User: The target is bacterial holo-[acyl-carrier-protein] synthase, the enzyme that attaches phosphopantetheine to acyl carrier protein. I have a 65-residue minibinder design for it.

Target sequence: MVTGIGVDIIEVARIKDGWEKYQDRFLDRLFTSEEVDYCLQRSSPEVHLAARFAAKEAVVKAFGTGLRGMKWTEIEVVNDQSGRPEIKLHNQAELLAKELEIREVLISLSHTKQQAIAYATALA

Starting binder: DDDDDDDDDKIEYFIIILLLMARGRFKLPPGGEIDDATIEKVAKAKPNSDDEDSYEKAEEAIEAQ

Predicted starting complex, target first:
Amino acid sequence: MVTGIGVDIIEVARIKDGWEKYQDRFLDRLFTSEEVDYCLQRSSPEVHLAARFAAKEAVVKAFGTGLRGMKWTEIEVVNDQSGRPEIKLHNQAELLAKELEIREVLISLSHTKQQAIAYATALA
Amino acid sequence: DDDDDDDDDKIEYFIIILLLMARGRFKLPPGGEIDDATIEKVAKAKPNSDDEDSYEKAEEAIEAQ
Repeated sequence: MVTGIGVDIIEVARIKDGWEKYQDRFLDRLFTSEEVDYCLQRSSPEVHLAARFAAKEAVVKAFGTGLRGMKWTEIEVVNDQSGRPEIKLHNQAELLAKELEIREVLISLSHTKQQAIAYATALA
Repeated sequence: DDDDDDDDDKIEYFIIILLLMARGRFKLPPGGEIDDATIEKVAKAKPNSDDEDSYEKAEEAIEAQ
């Protein structure tokens, strides 16, 4: 059963600006090292970083609680063996999902050079 | 170093501005950037990314004349 949905769209330039202004400390606040490594291997890393930020915000919207003590790095975008993006929840984000009886979070990502969009569905 | 602590706070405020923009609650002019003046306005509201109520105060601080 779907218990929540979220969508987020973000300008890639906003992520690029934060990265240029604050360097690794910006990335480390928002992304796991695995997410950063994946994105840096792409030809336009800022686009893929923006998509992951949009995904995390979409998940928070799907939970419907706001961040509520979760860290952004606790909502991790990972790729399965087929390369499809999935959500992995850690620590407080995992505990909150259990409290909300959310068993799975599905996502879909898309982007242009200028914008990234993510859609998230929370399933009980 | 004291500069590290200042950067952590500024990064938090920058992220709050990103969220306000993503939610349609703040807009930059075309080609504009999130500048230090905007970050300082948000800093005065002392928002916390964990506290949704503080986002409204950050929005009001940016828009204040």

What is the site like?

Advisor: Every structure and outcome I describe is a computed prediction, with no measurement behind it. The site is mostly helical, with a hydrophobic patch formed by target Tyr22, Phe26, Leu30 and Phe53. Around it lie the target's charged Arg14, Lys21, Arg25, Arg29 and Glu57. The binder's first helix covers the patch with Ile11, Phe14, Ile15, Leu18 and Leu19. This starting binder is our first working design, the one each mutant is made from and compared with.

User: What happens with Asp3Gly/Glu33Asn/Ile39Glu?

Advisor: The mutant scores level with the working design, which stays. In the second helix, Ile39 only grazes target Lys21 and Tyr22, whereas Glu39 forms a salt bridge and a hydrogen bond with them. Loop residue Asn33 hydrogen-bonds to target Arg14, and position 3 makes no lasting contact. Binder Asp4 loses its salt bridge to target Arg25, which may offset these gains.

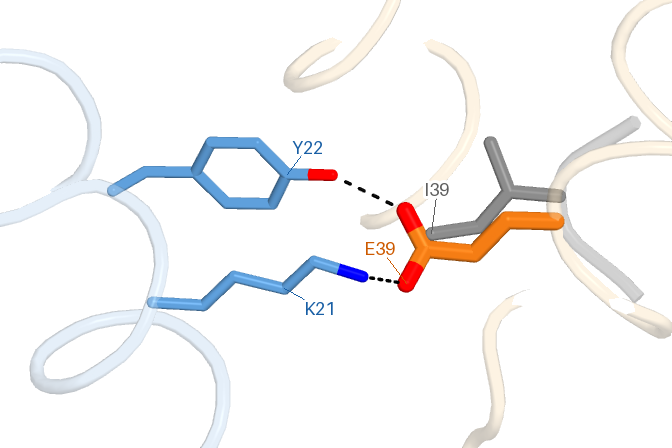
Ile39Glu beside target Lys21 and Tyr22, with the old side chain gray, the new one orange and target residues blue. In every panel, a dashed line is a polar contact in that particular model; the description keeps to bonds found in a majority of the models.

User: And Lys10Glu/Phe14Tyr/Asp50Leu?

Advisor: By the model, it is about as likely to bind, so it is not kept. Position 10 rests against target Tyr22 with either charge. Tyr14 preserves the aromatic contacts with target Tyr22 and Phe26 and adds hydrogen bonds to the backbone of target Arg14 and Gly18. Position 50 still only brushes a target loop.

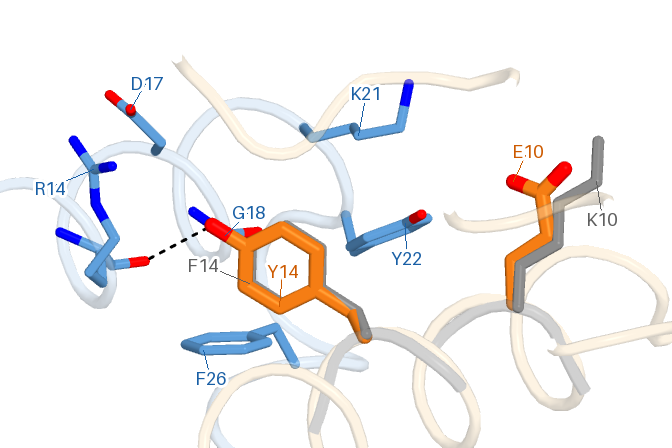
Phe14Tyr and Lys10Glu with target Arg14, Gly18, Tyr22 and Phe26.

User: How does Asp7Val/Met21Val/Ala22Lys fare?

Advisor: It scores above the working design and replaces it. Ala22, on the first helix, hardly reaches the target, but Lys22 forms salt bridges with target Asp8 and Glu57 and lies against Ile10. That plausibly outweighs the nearby positive charge of target Lys61, the salt bridge to target Arg25 lost at position 7, and Val21's reduced contact with target Arg14. No substitution is tested alone, though.

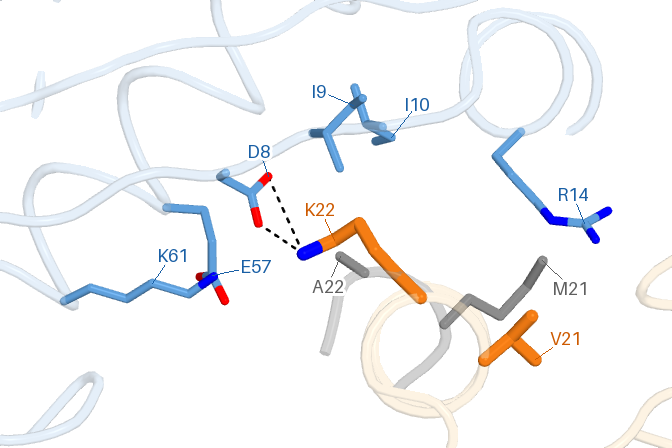
Ala22Lys and Met21Val with target Asp8, Ile10, Arg14, Glu57 and Lys61.

User: What about Leu19Lys/Lys22Phe/Glu33Gln?

Advisor: The model finds it less likely to bind, and it is dropped. Phe22 touches target Ile10, Arg14 and Phe53 but cannot form the lysine's salt bridges. Lys19 leaves target Phe53 to pair with Glu57, which binder Arg23 loses as a partner. Gln33's new hydrogen bond to target Asp17 apparently does not compensate.

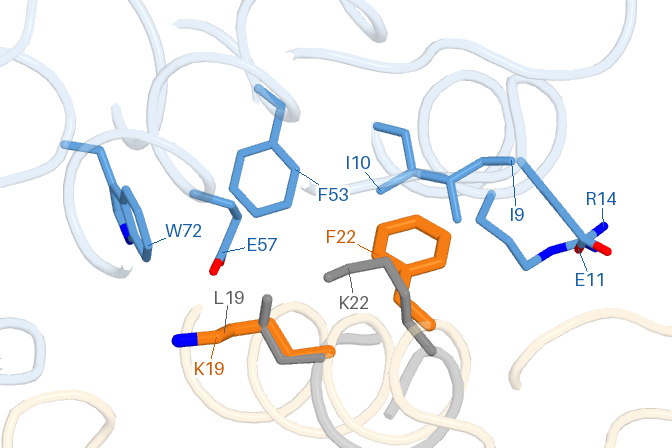
Lys22Phe and Leu19Lys with target Ile10, Arg14, Phe53, Glu57 and Trp72.

User: And Val7Asp/Leu28Pro/Glu52Asp?

Advisor: This scores below the working design, which stays. All three positions touch the target lightly at most, before and after. Elsewhere, binder Leu18 loses target Ile10 while binder Asp50 gains a salt bridge to target Lys71, so the contacts give no clear explanation.

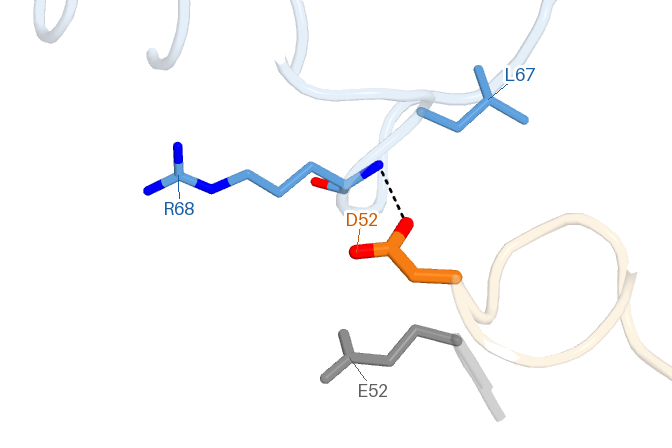
Glu52Asp near target Leu67 and Arg68, with the old binder laid onto the new pose.

User: What does Lys10Trp/Phe14Lys/Leu19Ile do?

Advisor: It is far less likely to bind, by the model, and is discarded. The mutant cannot be placed reliably, so only the old contacts offer clues. Phe14 sits against target Gly18, Tyr22 and Phe26, where burying a charge is probably costly. The other substitutions may also disturb contacts with target Tyr22 and Phe53.

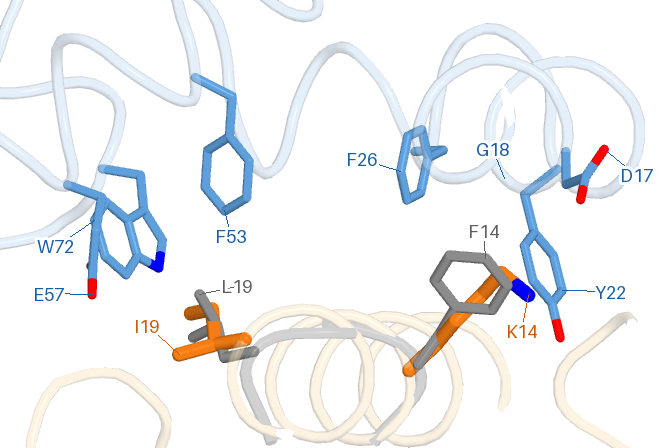
Phe14Lys and Leu19Ile with target Gly18, Tyr22, Phe26 and Phe53.

User: And Lys10Glu/Ile15Ala/Lys22Tyr?

Advisor: It scores far below the working design and is dropped, with no dependable pose. Alanine is probably too small to replace binder Ile15 against target Arg29 and Leu30, and tyrosine cannot supply Lys22's charge. Lys10Glu is less suspect, since an earlier mutant tolerates it.

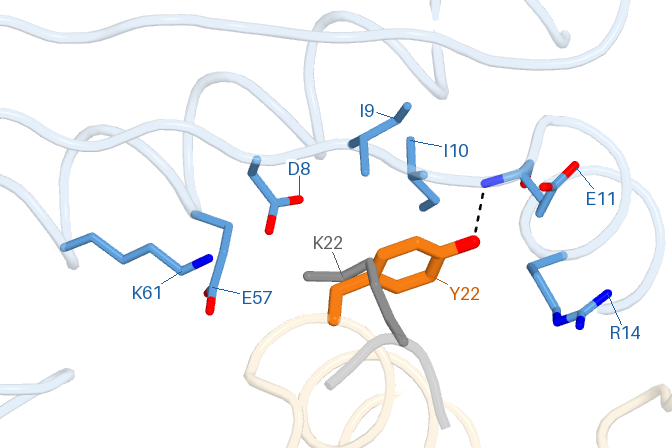
Lys22Tyr with target Asp8, Ile10, Glu57 and Lys61.

User: How about Glu12Thr/Glu33Lys/Glu63Asn?

Advisor: The model rates it more likely to bind, so it becomes the working design. Glu33 merely skims target Arg14, whereas Lys33 lies along target Asp17 and pairs with Glu20, suggesting that a positive charge suits this acidic edge. Thr12 replaces a salt bridge to target Arg29 with a hydrogen bond. Position 63 stays out of the interface.

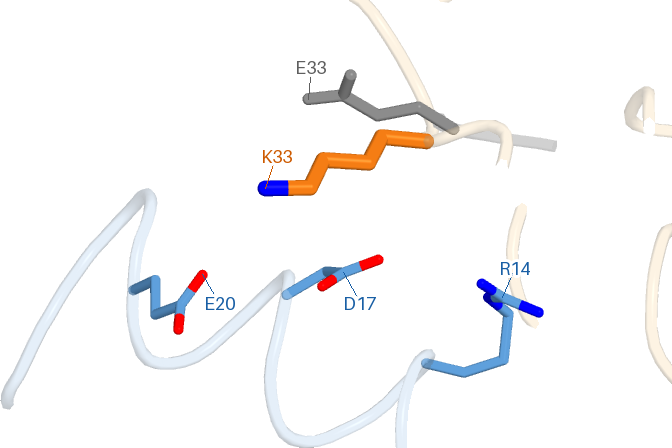
Glu33Lys with target Arg14, Asp17 and Glu20.

User: What comes of Thr38Ala/Ser49Glu/Asp53Ala?

Advisor: It scores above the working design, and all three substitutions carry forward. Loop residue Ser49 has no stable partner, but Glu49 forms a salt bridge with target Arg29 and a hydrogen bond with Trp72. That may explain the gain, although the two alanines, neither in steady contact, could help by stabilizing their helices.

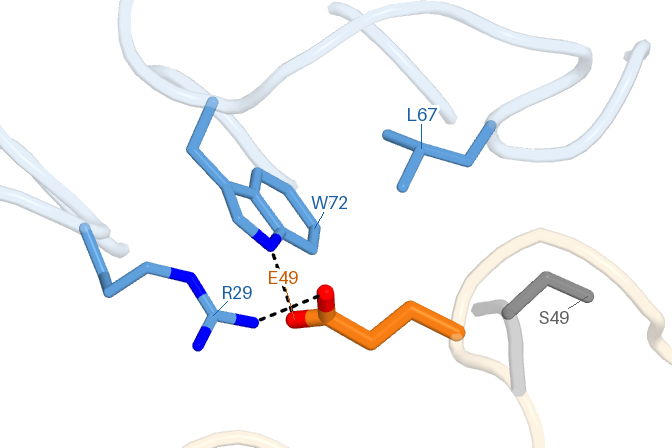
Ser49Glu with target Arg29, Leu67 and Trp72.

User: And Ile11Asn/Lys22Arg/Glu49Ser?

Advisor: Binding is far less likely, by the model, so the working design stays. No reliable pose emerges. Ile11 nestles among target Tyr22, Arg25, Phe26 and Arg29, where polar asparagine probably fits poorly. The mutant also removes Glu49's charge and alters the partner of target Asp8, so the blame cannot be separated.

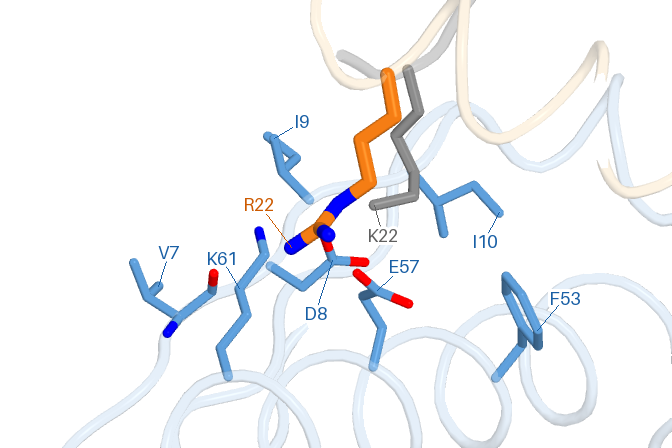
Lys22Arg near target Asp8, Ile10 and Glu57, with the mutant laid onto the earlier design's pose.

User: What about Val7Glu/Leu18Met/Glu60Ala?

Advisor: It scores about the same and is not adopted. Glu7 adds a salt bridge to target Arg25, which valine only touches. Met18 keeps leucine's contacts with target Ile10, Arg14 and Phe53 and also reaches target Ile15, while position 60 has no lasting contact. Extra contacts need not improve a prediction.

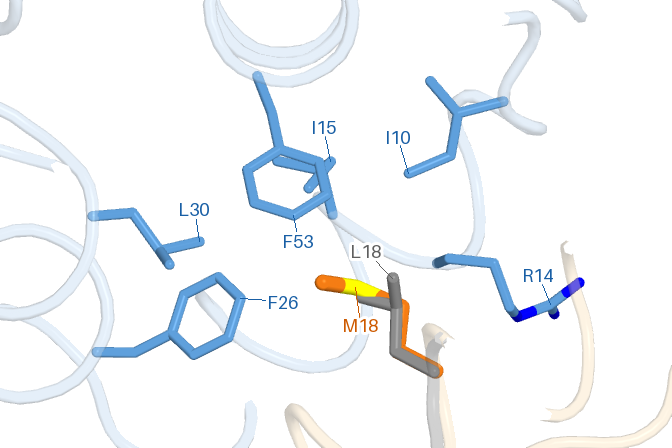
Leu18Met with target Ile10, Arg14, Ile15 and Phe53.

User: And Thr12Glu/Ala37Glu/Glu49Asp?

Advisor: This mutant scores below the working design and is set aside. Glu12 trades a hydrogen bond for a salt bridge with target Arg29, Asp49 keeps the links to target Arg29 and Trp72, and position 37 stays off the interface. These contacts do not explain the decline.

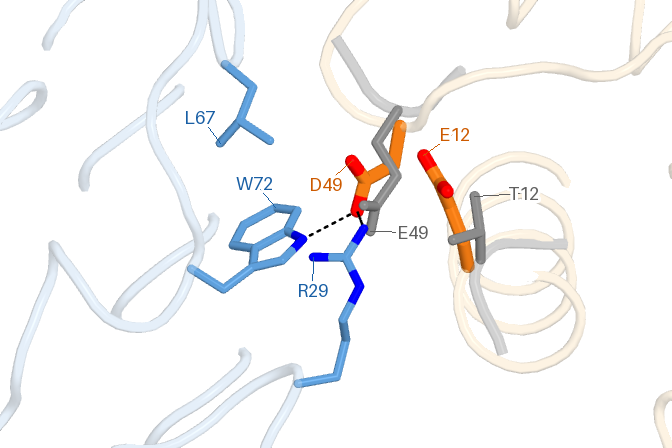
Glu49Asp and Thr12Glu with target Arg29, Leu67 and Trp72.

User: How does Asp6Ser/Leu18Met/Asn48Lys do?

Advisor: It is more likely to bind, by the model, and becomes the working design. Met18 keeps target Arg14 and Phe53 while exchanging target Ile10 for Ile15 and Phe26. Binder Asp50 also settles against target Leu67 and Gly69. Because the earlier mutant with Leu18Met shows no gain, Ser6 or Lys48 may contribute indirectly, though neither steadily touches the target.

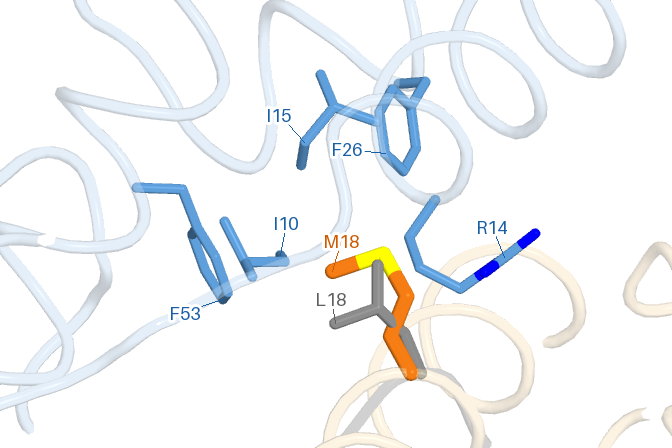
Leu18Met with target Ile10, Arg14, Ile15, Phe26 and Phe53.

User: And Asp4Gly/Lys22Arg/Ile39Leu?

Advisor: It scores far below the working design, which stays. Arg22 keeps the salt bridge to target Asp8 and hydrogen-bonds to the backbone of target Ile9, but loses target Glu57 and Ile10. Charge alone may therefore be insufficient here. Gly4 also gives up a salt bridge to target Arg25 and could loosen the helix, while position 39 remains marginal.

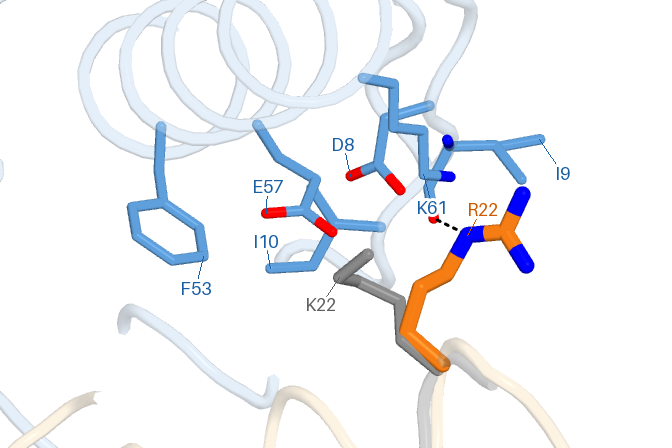
Lys22Arg with target Asp8, Ile9, Ile10 and Glu57.

User: What happens with Leu19Ile/Asp50Ile/Glu52Met?

Advisor: The model makes it less likely to bind, so it is dropped. Asp50 lies along target Leu67, Arg68 and Gly69 and hydrogen-bonds to the Gly69 backbone, whereas Ile50 retains only Leu67. That loss is a plausible cause, since Ile19 still meets target Phe53 and position 52 has little contact to lose. The earlier, tolerated Asp50Leu comes from a design lacking this hydrogen bond.

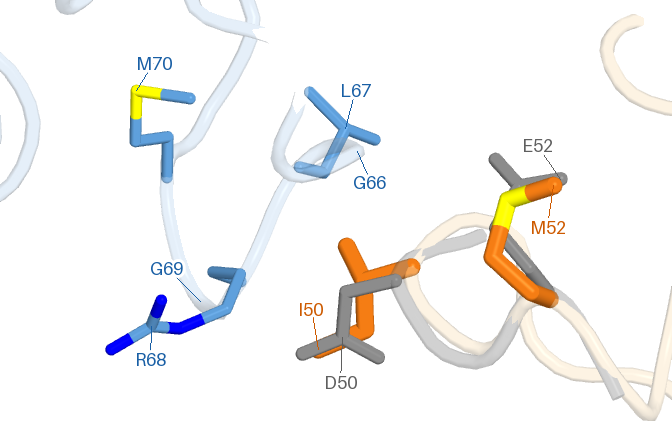
Asp50Ile and Glu52Met beside the target loop from Gly66 to Met70.

User: And Thr12Ala/Arg23Tyr/Ile34Asp?

Advisor: It scores far below the working design and is discarded, its placement uncertain. Alanine cannot make Thr12's hydrogen bond to target Arg29, nor tyrosine Arg23's salt bridge to target Glu57. Ile34 scarcely meets the target, but a charge there might upset the binder's own packing. Any of these could matter.

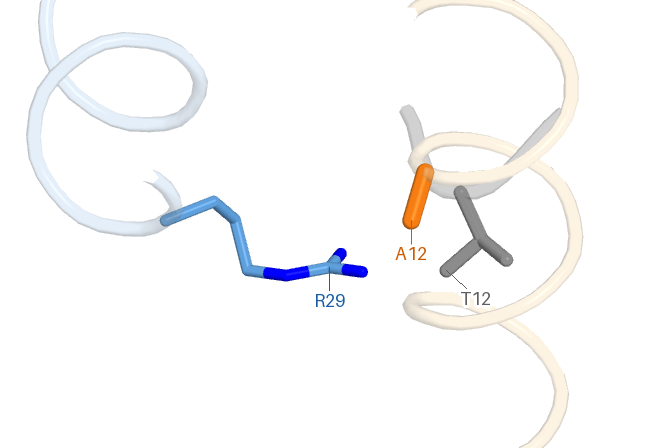
Thr12Ala beside target Arg29, with the mutant laid onto the earlier design's pose.

User: What about Asp8Glu/Leu28Asp/Glu52Phe?

Advisor: By the model it is far less likely to bind, and it is not kept. Binder position 8 shifts its salt bridge from target Arg25 to Arg29. Asp28 swaps nonpolar contact with target Arg14 for a salt bridge, and Phe52 finds no steady partner. Binder Lys22 loses its pairing with target Glu57, but the contacts do not clearly explain so large a fall.

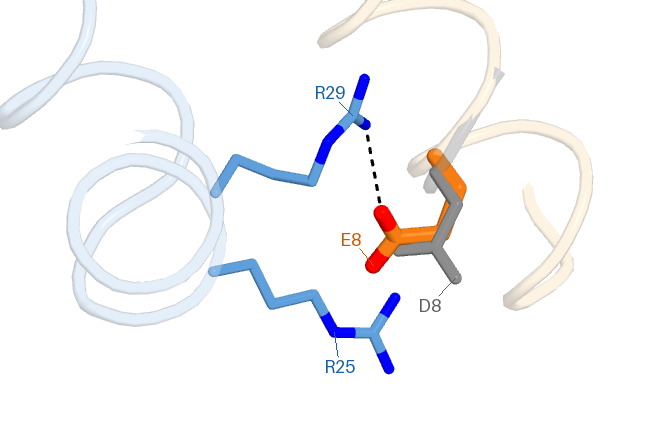
Asp8Glu with target Arg25 and Arg29.

User: Which design is best overall?

Advisor: The working design reached with Asp6Ser/Leu18Met/Asn48Lys, which also carries Asp7Val/Met21Val/Ala22Lys, Glu12Thr/Glu33Lys/Glu63Asn and Thr38Ala/Ser49Glu/Asp53Ala. It scores far above the start, and its interface is predicted with confidence.

Final binder: DDDDDSVDDKITYFIIIMLLVKRGRFKLPPGGKIDDAAIEKVAKAKPKEDDEASYEKAEEAINAQ

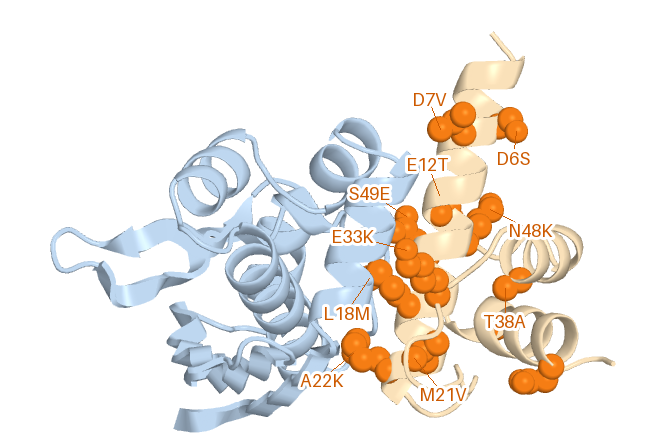
The whole final complex, with the target pale blue, the binder pale orange and side chains that differ from the start as orange spheres.

User: What does this target want from a binder?

Advisor: The predictions favor a helix with a hydrophobic face over target Tyr22, Phe26, Leu30 and Phe53. On the binder, that means isoleucines at 11 and 15, an aromatic ring at 14, methionine or leucine at 18, and leucine at 19.

Around that core, they favor complementary charges. Binder Lys22 pairs with target Asp8 and Glu57, binder Arg23 with target Glu57, and binder Lys33 with target Glu20. Binder Asp4 and Asp8 meet target Arg25, and binder Asp36 meets target Lys21. Binder Thr12 and Glu49 engage target Arg29, while binder Asp50 holds the backbone of target Gly69.

They disfavor mutants that put polar or charged residues on the hydrophobic face, shrink binder Ile15, remove the polar contacts of binder Arg23 or Asp50, or replace binder Lys22 with an aromatic residue or even arginine. Since the substitutions come in groups, each of these preferences remains an inference.